Antibody Fv designs against the regulatory protein MarR

A proline near the start of a helix, just after a lysine and an arginine, is the landmark of this site on MarR, a regulatory protein from Eubacteriales. All structures and outcomes here are computed rather than measured, with each effect resting on a model's assessment of the predicted interface.

Target: MEQEMRIGILLKMINNIYERTFNNKISEINLTTAQCDLLGFLHENEGKEVNPIDIEKRFNLKRPTVTGLLKRLEEKGFIRVAPSIKDNRYKQIILTSKAQGYHQEMLAGLKEMENQLYQGISEEEKQELIGILNRMLKNMSL

Starting Fv: VH: EVQLVESGGGLVQPGGSLRLSCEASEITFSDYMMNWVRQAPGKGLEWVSIISYDGDTDYADSVKGRFTISRDNSKNTMYLQMNSLRAEDTAVYYCAREDGDWALAFWGQGTLVTVSS VL: QSVLTQPPSVSAAPGQKVTISCSGSSSNIGYFYVSWYQQLPGTAPKLLIYDDKNRPSGIPDRFSGSKSGTSATLGITGLQTGDEADYYCGTLDASSSATVFGGGTKLTVL

The predicted pose of the binder on its target:
């Protein structure tokens, strides 16, 4: 332990640091896991029109459930609901500057953490490490 | 101040139909999702149906195909059309207003439906 | 029968504290907000707690809610005889895409 740590312990420690960063941000704004998953989906699809039906399909949820999640996120200021460009009988879901600000803050925090993680590590060493980690993942997926 | 009043309950034979109404008094009815929840005598709460503010609906498996929820925002009223009634549908039926991703903040007094020969 | 599990009954003396548990899963309590309802004898249910821990206006602070993982808890301190009621937890369930309630807990104040 004191002389050489096993890779499993090191991976757990690094993962715990990453998770702590995310959990602190989520805890501050009091979102449910469902609300966080929905925001993550909207961020992944920035630049595309997202309709309630896309959320229903992604999460296997019925329309009234999706409507309730969207209403709460709109009340908290994370989204805005507007008429669909394609068909104004339907709605599109738009992230607000508040949601984008929180997302950018999280990305900046993770990027800073990755910069610290690779401090003193060359690009060649980084690529070798990524390759090794991917092989480890493949071995554990059997 | 929100008040919800159910009506339309009564005694009906198996296979019969009833239409329940829920009238809202001092709210912007069109801004809220509405639910029906029932309670059989001496039993717990059972969710029945929901209608969103834009008219989308969902139902408990036990009532799918037999019950239809609807709303008329111009009258601040929600309805439950109950067809093919069974003895197991005997309950007090409550209407309830939902505020967001689920909390039934306001409840009516309930209306009794009895399905009996 | 119930997706959410509550004890059938609890009891305590006036002035004491009681807790009521509600056990669920990652598809309901672990995924959505939990609400708690009080049903006094012969009356409609009343919302006590929403968003896991928040009290609506008019609910005294001796009622509290908390959640840990897939389990939620209603706490009641300074018990009064008027607190005798049935208490229900409720939430959404992603696996069935439905609203679910616990089976209810009868509180007796002795």
């Amino acid at each position: 332990m004191e002389q050489e740590m096993r890779i499993g312990i090191l991976l757990k420690m690094i993962n715990n640091i990453y998770e702590r960063t995310f959990n602190n941000k989520i805890s501050e704004i009091n979102l449910t896991t469902a609300q966080c998953d929905l925001l993550g989906f909207l961020h992944e699809n920035e630049g595309k029109e997202v309709n309630p039906i896309d959320i229903e399909k992604r999460f296997n949820l019925k329309r009234p459930t999706v409507t309730g999640l969207l209403k709460r996120l709109e009340e908290k200021g994370f989204i805005r609901v507007a008429p669909s460009i394609k068909d104004n009988r339907y709605k599109q879901i738009i992230l607000t500057s508040k949601a984008q600000g929180y997302h950018q803050e999280m990305l900046a925090g993770l990027k800073e953490m990755e910069n610290q993680l690779y401090q003193g590590i060359s690009e060649e060493e980084k690529q070798e490490l990524i390759g090794i980690l991917n092989r480890m993942l493949k071995n554990m997926s059997l | 101040e929100v008040q919800l009043v159910e009506s339309g309950g009564g005694l009906v034979q198996p296979g019969g139909s009833l239409r329940l109404s829920c009238e809202a008094s001092e709210i912007t009815f069109s801004d809220y999702m509405m639910n029906w929840v029932r309670q059989a005598p001496g039993k717990g709460l059972e969710w029945v149906s929901i209608i969103s503010y834009d008219g989308d609906t969902d139902y408990a498996d036990s009532v799918k195909g037999r019950f239809t929820i609807s709303r008329d925002n111009s009258k601040n009223t929600m309805y439950l059309q109950m067809n093919s009634l069974r003895a197991e549908d005997t309950a007090v039926y409550y209407c309830a207003r939902e505020d967001g991703d689920w909390a039934l903040a306001f409840w009516g007094q309930g209306t009794l439906v009895t399905v009996s020969s | 029968q119930s997706v959410l599990t509550q004890p059938p009954s609890v009891s305590a003396a006036p002035g004491q504290k009681v807790t009521i548990s509600c056990s669920g899963s990652s598809s309901n309590i672990g995924y959505f907000y939990v609400s708690w309802y009080q049903q006094l004898p012969g009356t409609a249910p009343k919302l006590l707690i929403y968003d896991d821990k928040n009290r609506p206006s008019g609910i005294p602070d001796r009622f509290s809610g908390s959640k840990s993982g897939t389990s939620a808890t209603l706490g009641i301190t300074g018990l009064q005889t008027g607190d005798e009621a049935d208490y229900y937890c409720g939430t959404l369930d992603a696996s069935s895409s439905a609203t679910v309630f616990g089976g209810g807990t009868k509180l007796t104040v002795l």

Numbering is sequential along each chain, and residues without a heavy-chain or light-chain label are the target's. The proline is P64. The heavy chain meets it and the basic residues K62, R63, K71, R72 and K91, while the light chain mainly covers N30 to D37. Each design modifies the running best, initially the starting Fv.

The first design swaps S to Q at heavy-chain position 52 and D to S at heavy-chain position 58. The serine grazes T67, and the aspartate packs against K62 and P64. The predicted consequence for complex formation is a large loss. No reliable pose emerges. Glutamine may crowd the helix, or the acid beside K62 may be missed.

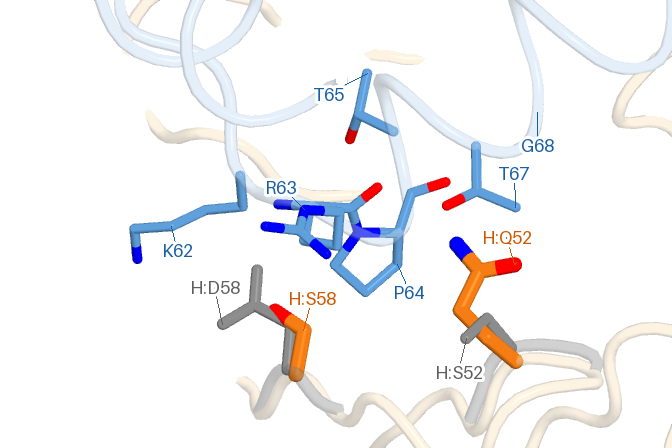
Heavy-chain S52Q and D58S near K62, P64 and T67, overlaid on the earlier pose, with old side chains gray, new ones orange and target residues blue. Throughout, dashed lines are the polar contacts of just the one model drawn; the text goes by what most predictions agree on, which may be fewer bonds.

Next come D to E at heavy-chain position 54, W to E at heavy-chain position 102 and L to P at light-chain position 92. The aspartate forms a salt bridge with K91, the tryptophan has no lasting contact, and the leucine brushes T65. For predicted binding, the set is beneficial, and it becomes the running best. Heavy-chain E54 keeps the bridge, heavy-chain E102 skims L69, light-chain P92 makes no steady contact, and heavy-chain D101 loses its bridge to R72. These contacts do not explain the gain, though extra negative charge may suit this basic surface.

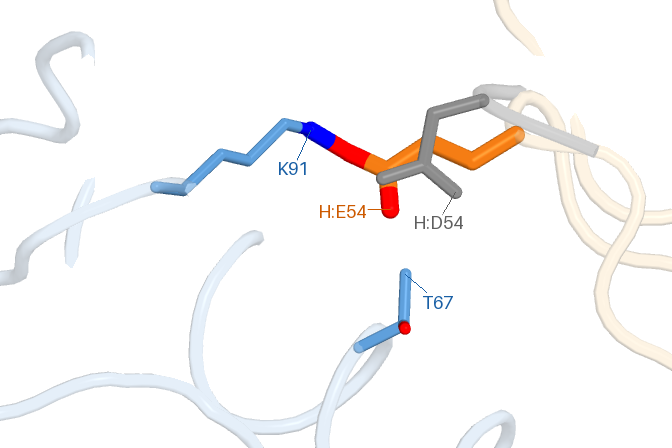
Heavy-chain D54E with T67 and K91.

The following design swaps S to D at heavy-chain position 52, which grazes T67, and D to S at heavy-chain position 56, which rests on R63 and P64. Once both are adopted, the binder is expected to hold the target more tightly, and they carry forward. Heavy-chain D52 packs against P64 and T67 and hydrogen-bonds to T67, while heavy-chain S56 retains its predecessor's contacts. A short carboxylate accepting a bond from threonine is a plausible reason, although neither swap is tested alone.

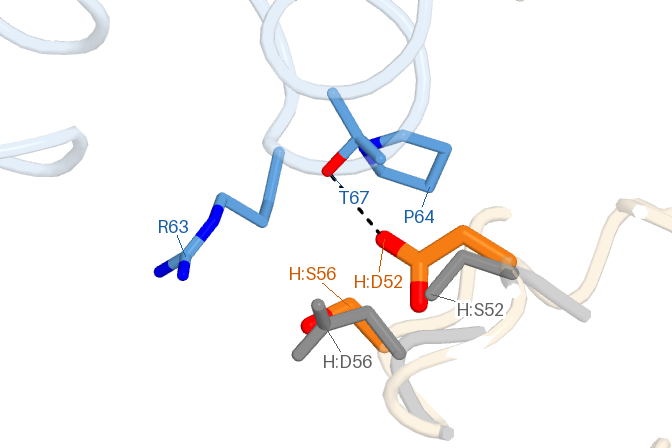
Heavy-chain S52D and D56S with R63, P64 and T67.

Y to L at heavy-chain position 53 comes with G to N at light-chain position 30. The tyrosine lies against T67 and K71, and the glycine backbone hydrogen-bonds to T33. The modelled interface becomes neither clearly stronger nor weaker, so the running best stands. Leucine keeps only T67, heavy-chain M33 gains packing there, and the backbone bond survives. The aromatic ring seems dispensable.

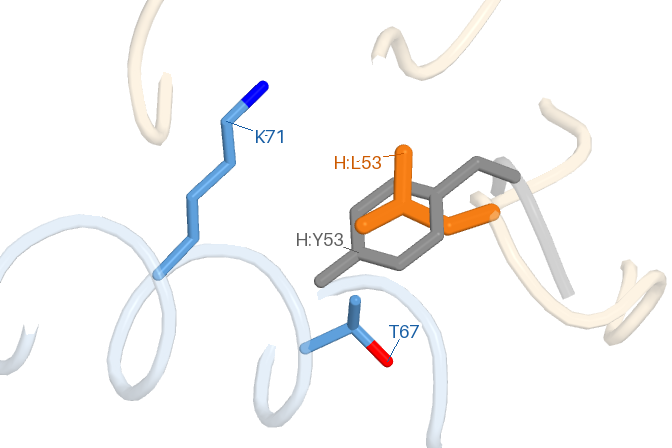
Heavy-chain Y53L with T67 and K71.

Another design combines S to T at heavy-chain position 56, Y to W at light-chain position 31 and A to L at light-chain position 94. The serine rests on R63 and P64, and the alanine brushes N60 and L61. The tyrosine packs against T33, A34 and D37, hydrogen-bonds to D37 and makes a backbone bond with A34. The combination appears highly detrimental to predicted binding and is dropped. The model finds no dependable pose. Every swap adds bulk, so crowding is possible.

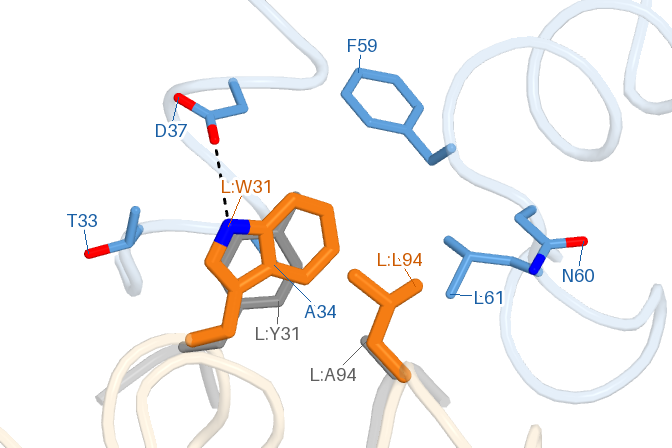
Light-chain Y31W and A94L with T33, A34, D37, N60 and L61.

G to A at heavy-chain position 100 is paired with Y to R at light-chain position 31. The glycine lightly touches G68, K71 and R72, and the tyrosine covers T33, A34 and D37. The computed result is a large loss. Alanine grazes only R72, and heavy-chain M33 shifts from P64 to T67. Arginine has backbone bonds with T32 and A34 but reproduces neither the ring's packing nor its bond to D37, suggesting that positive charge cannot replace a flat ring here.

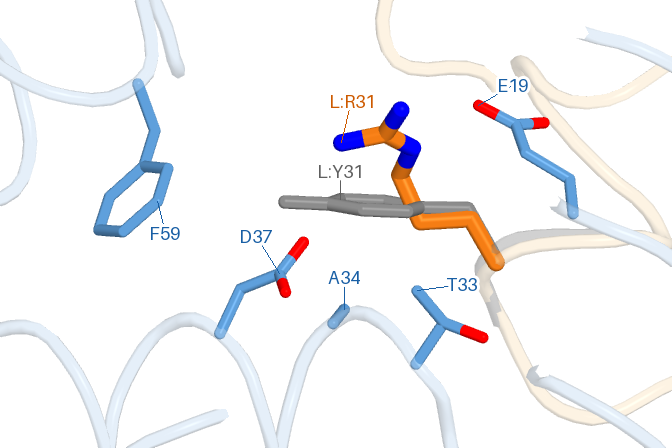
Light-chain Y31R with T33, A34, D37 and F59.

The next swaps are Y to S at light-chain position 31 and Y to I at light-chain position 33. The first tyrosine covers T33, A34 and D37. The second packs against T32 and Q35 and hydrogen-bonds to K76 and the N30 backbone. For predicted binding, the pair is very harmful, leaving no trustworthy pose. Serine is probably too small to cover the helix, and isoleucine has no hydroxyl to offer.

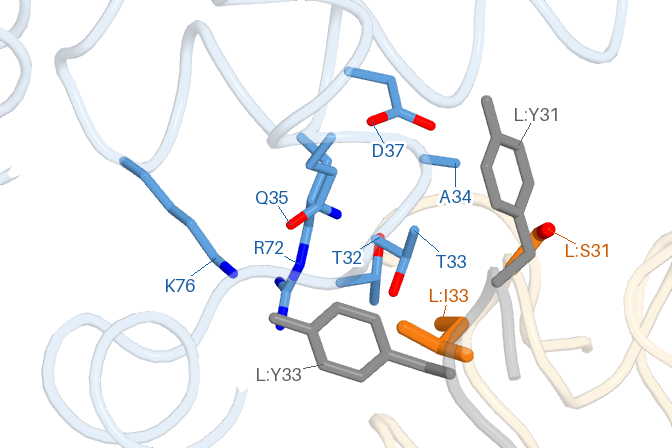
Light-chain Y31S and Y33I with T32, A34, Q35, D37 and K76.

A heavy-chain design swaps D to N at position 52, G to A at position 100 and E to K at position 102. The aspartate packs against P64 and bonds to T67, the glycine skims G68, K71 and R72, and the glutamate has no lasting contact. With these in place, the binder is expected to bind far more loosely. Its placement is uncertain, but a shift toward positive charge plausibly suits this basic site poorly.

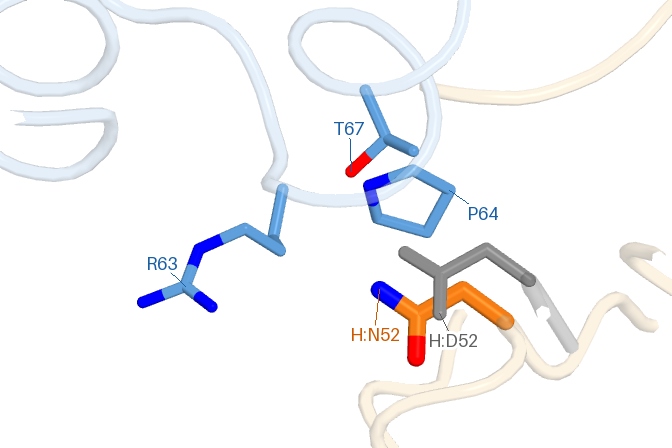
Heavy-chain D52N with R63, P64 and T67.

D to F at heavy-chain position 52 accompanies D to L at light-chain position 51. These aspartates supply the hydrogen bond to T67 and a salt bridge with R72, respectively. The modelled interface becomes much weaker, with no settled pose. Hydrophobic side chains can make neither interaction, and phenylalanine may also be too large beside P64.

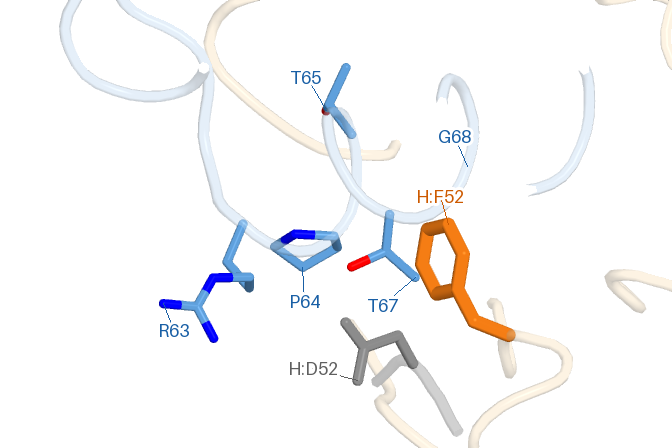
Heavy-chain D52F with P64, T65, T67 and G68.

On the light chain, Y to R at position 31 now joins F to L at position 32. The tyrosine covers T33, A34 and D37, and the phenylalanine packs against A34, T65 and L69. The pair appears severely detrimental to predicted binding. No convincing pose results, perhaps because both rings around A34 are gone.

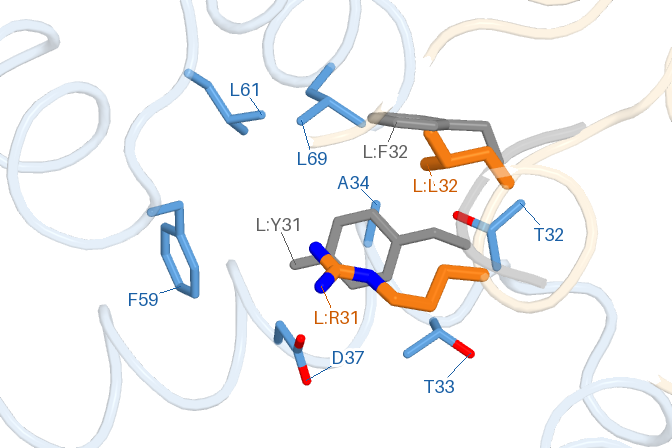
Light-chain Y31R and F32L near A34, D37 and L69, overlaid on the earlier pose.

The next design swaps D to V at heavy-chain position 52, the partner of P64 and T67, and G to R at heavy-chain position 100, which skims G68, K71 and R72. The predicted effect on complex formation is a large loss. Valine keeps P64 but loses T67, and arginine merely grazes R72. Heavy-chain D58 gains a bridge to K62, while heavy-chain E54 loses its bridge to K91 and heavy-chain M33 leaves P64. The missing hydrogen bond and charge repulsion could both contribute.

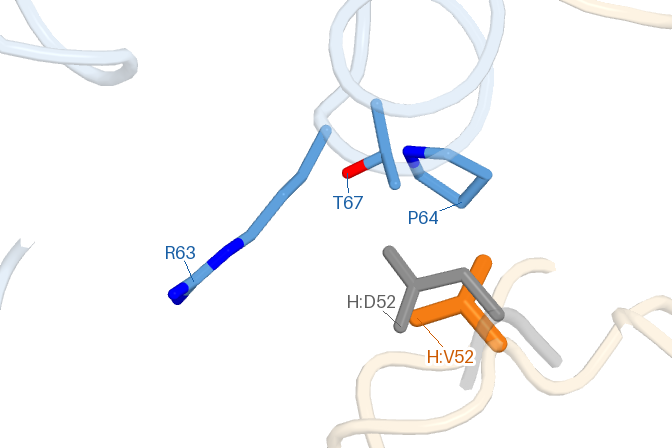
Heavy-chain D52V with R63, P64 and T67.

D to N at heavy-chain position 99 comes with S to I at light-chain position 26 and Y to F at light-chain position 31. The aspartate brushes K71 and E75, the serine brushes E19, and the tyrosine covers T33 and A34 and bonds to D37. For predicted binding, the set is essentially inconsequential and is not kept. Asparagine grazes E75, and isoleucine has no steady contact. Phenylalanine loses D37 but preserves the packing and backbone bond at T33 and A34, so the ring probably matters more than its hydroxyl.

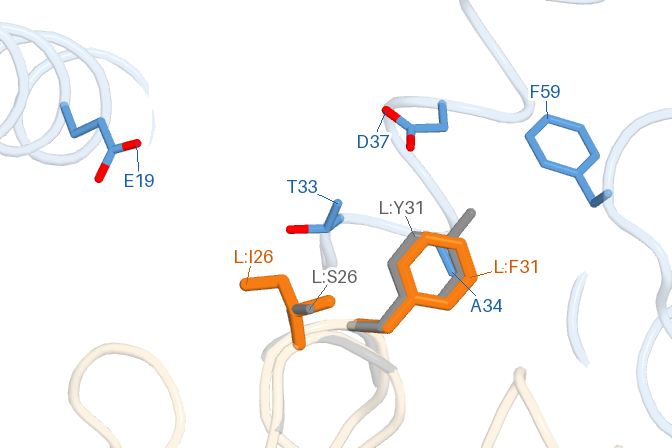
Light-chain Y31F and S26I with E19, T33, A34 and D37.

Y to D at heavy-chain position 53 is paired with P to L at light-chain position 92, restoring the original leucine. The tyrosine lies against T67 and K71, and the proline has no steady contact. With both adopted, the binder is predicted to bind more tightly, making this the running best. Aspartate forms a salt bridge with K71, while leucine only brushes T65. Charge pairing is the likelier reason, consistent with the lack of gain when leucine occupies heavy-chain position 53, though the swaps are not separated.

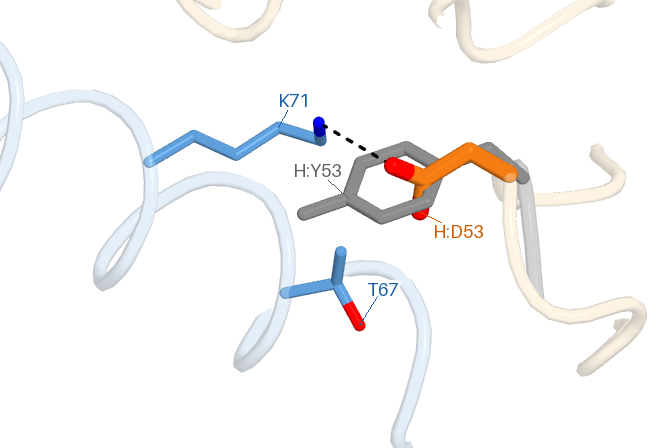
Heavy-chain Y53D with T67 and K71.

Another design swaps D to G at heavy-chain position 58, which packs against K62 and P64, and F to Y at light-chain position 32, which sits against A34, T65 and L69. The computed interface becomes much weaker. Glycine hardly reaches its neighbours, tyrosine keeps only A34, and light-chain S97 loses its hydrogen bond to the K62 backbone. Glycine probably leaves a gap, and the added hydroxyl may fit poorly near L69.

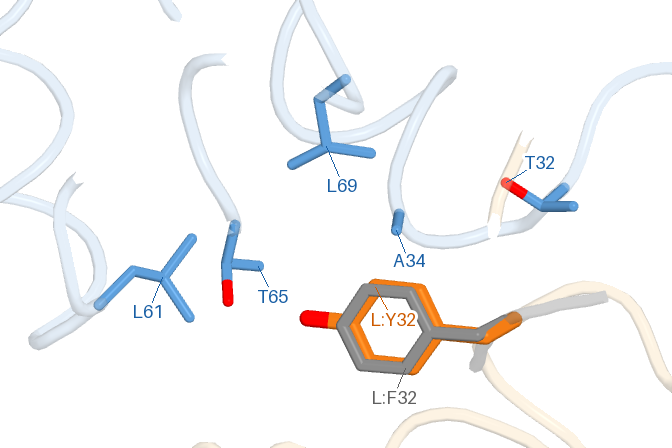
Light-chain F32Y with A34, T65 and L69.

Y to T at light-chain position 31 comes with D to H at light-chain position 51. The tyrosine covers T33, A34 and D37, and the aspartate bridges to R72. The pair appears strongly detrimental to modelled binding. Threonine holds only A34, histidine just grazes R72, and light-chain S97 again loses its bond to K62. Reduced packing and the lost charge pair are both likely costs.

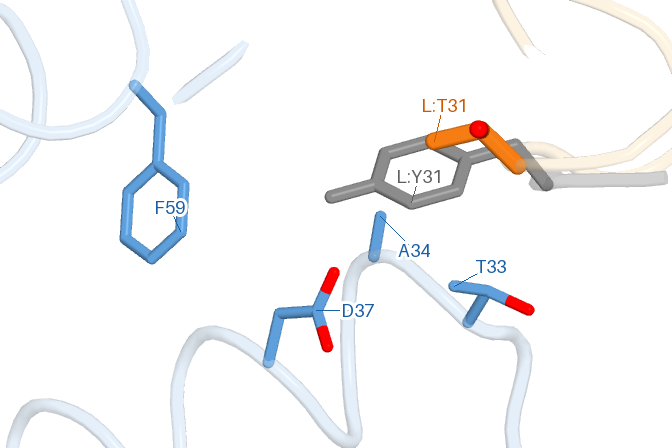
Light-chain Y31T with T33, A34 and D37.

M to T at heavy-chain position 33 joins Y to W at light-chain position 31 and Y to L at light-chain position 33. The methionine packs against P64, T67 and K71. Light-chain Y31 covers T33, A34 and D37, while light-chain Y33 packs against T32 and Q35 and bonds to N30, Q35 and K76. The predicted consequence is a large loss. Tryptophan keeps the old contacts and adds F59 and L61, but threonine makes no lasting contact and leucine retains only T32. That points toward the two smaller replacements, although tryptophan is never tested alone.

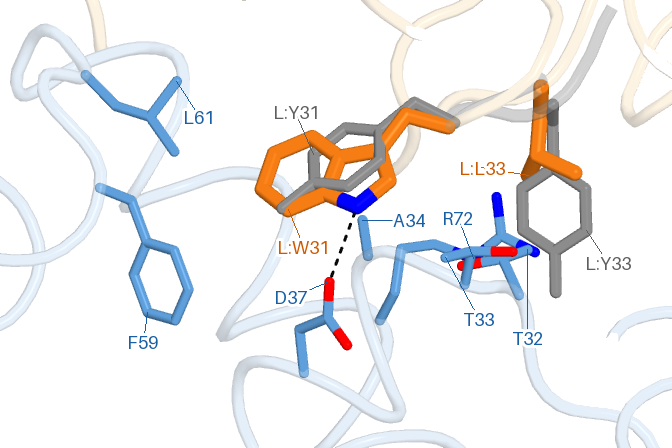
Light-chain Y31W and Y33L with T32, A34, D37, F59 and L61.

The best design overall carries heavy-chain S52D, Y53D, D54E, D56S and W102E, with the light chain back at its starting sequence. Its interface is confidently modelled, and it is predicted to bind far better than the start.

Final Fv: VH: EVQLVESGGGLVQPGGSLRLSCEASEITFSDYMMNWVRQAPGKGLEWVSIIDDEGSTDYADSVKGRFTISRDNSKNTMYLQMNSLRAEDTAVYYCAREDGDEALAFWGQGTLVTVSS VL: QSVLTQPPSVSAAPGQKVTISCSGSSSNIGYFYVSWYQQLPGTAPKLLIYDDKNRPSGIPDRFSGSKSGTSATLGITGLQTGDEADYYCGTLDASSSATVFGGGTKLTVL

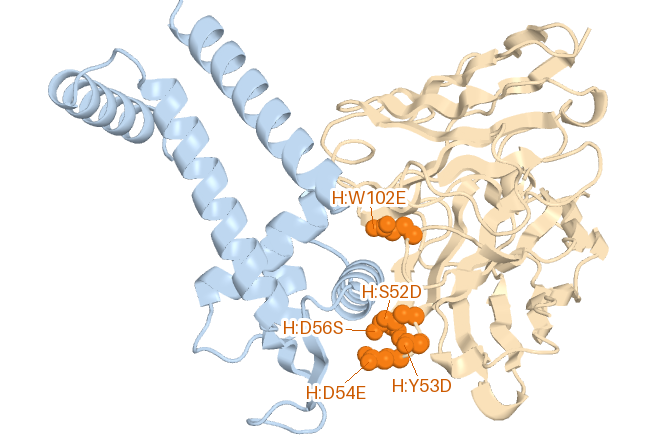
The final complex, with the target pale blue, the binder pale orange and side chains that differ from the start as orange spheres.

The predictions favor acids facing the target's basic and polar residues: heavy-chain D52 at T67, heavy-chain D53 at K71, heavy-chain E54 at K91, heavy-chain D58 beside K62 and light-chain D51 at R72. Heavy-chain M33 and I50 provide hydrophobic packing on P64. They also favor an aromatic light-chain cluster, with tyrosine or phenylalanine at position 31 over T33 and A34, phenylalanine at position 32 against L69, and tyrosine at position 33 bonding to N30, Q35 and K76.

Because the swaps come in groups, the cautions are inferences. The predictions argue against adding positive charge at heavy-chain positions 100 and 102, enlarging heavy-chain G100, removing the acid at heavy-chain position 52 or 58 or light-chain position 51, and trading the light-chain rings for non-aromatic side chains.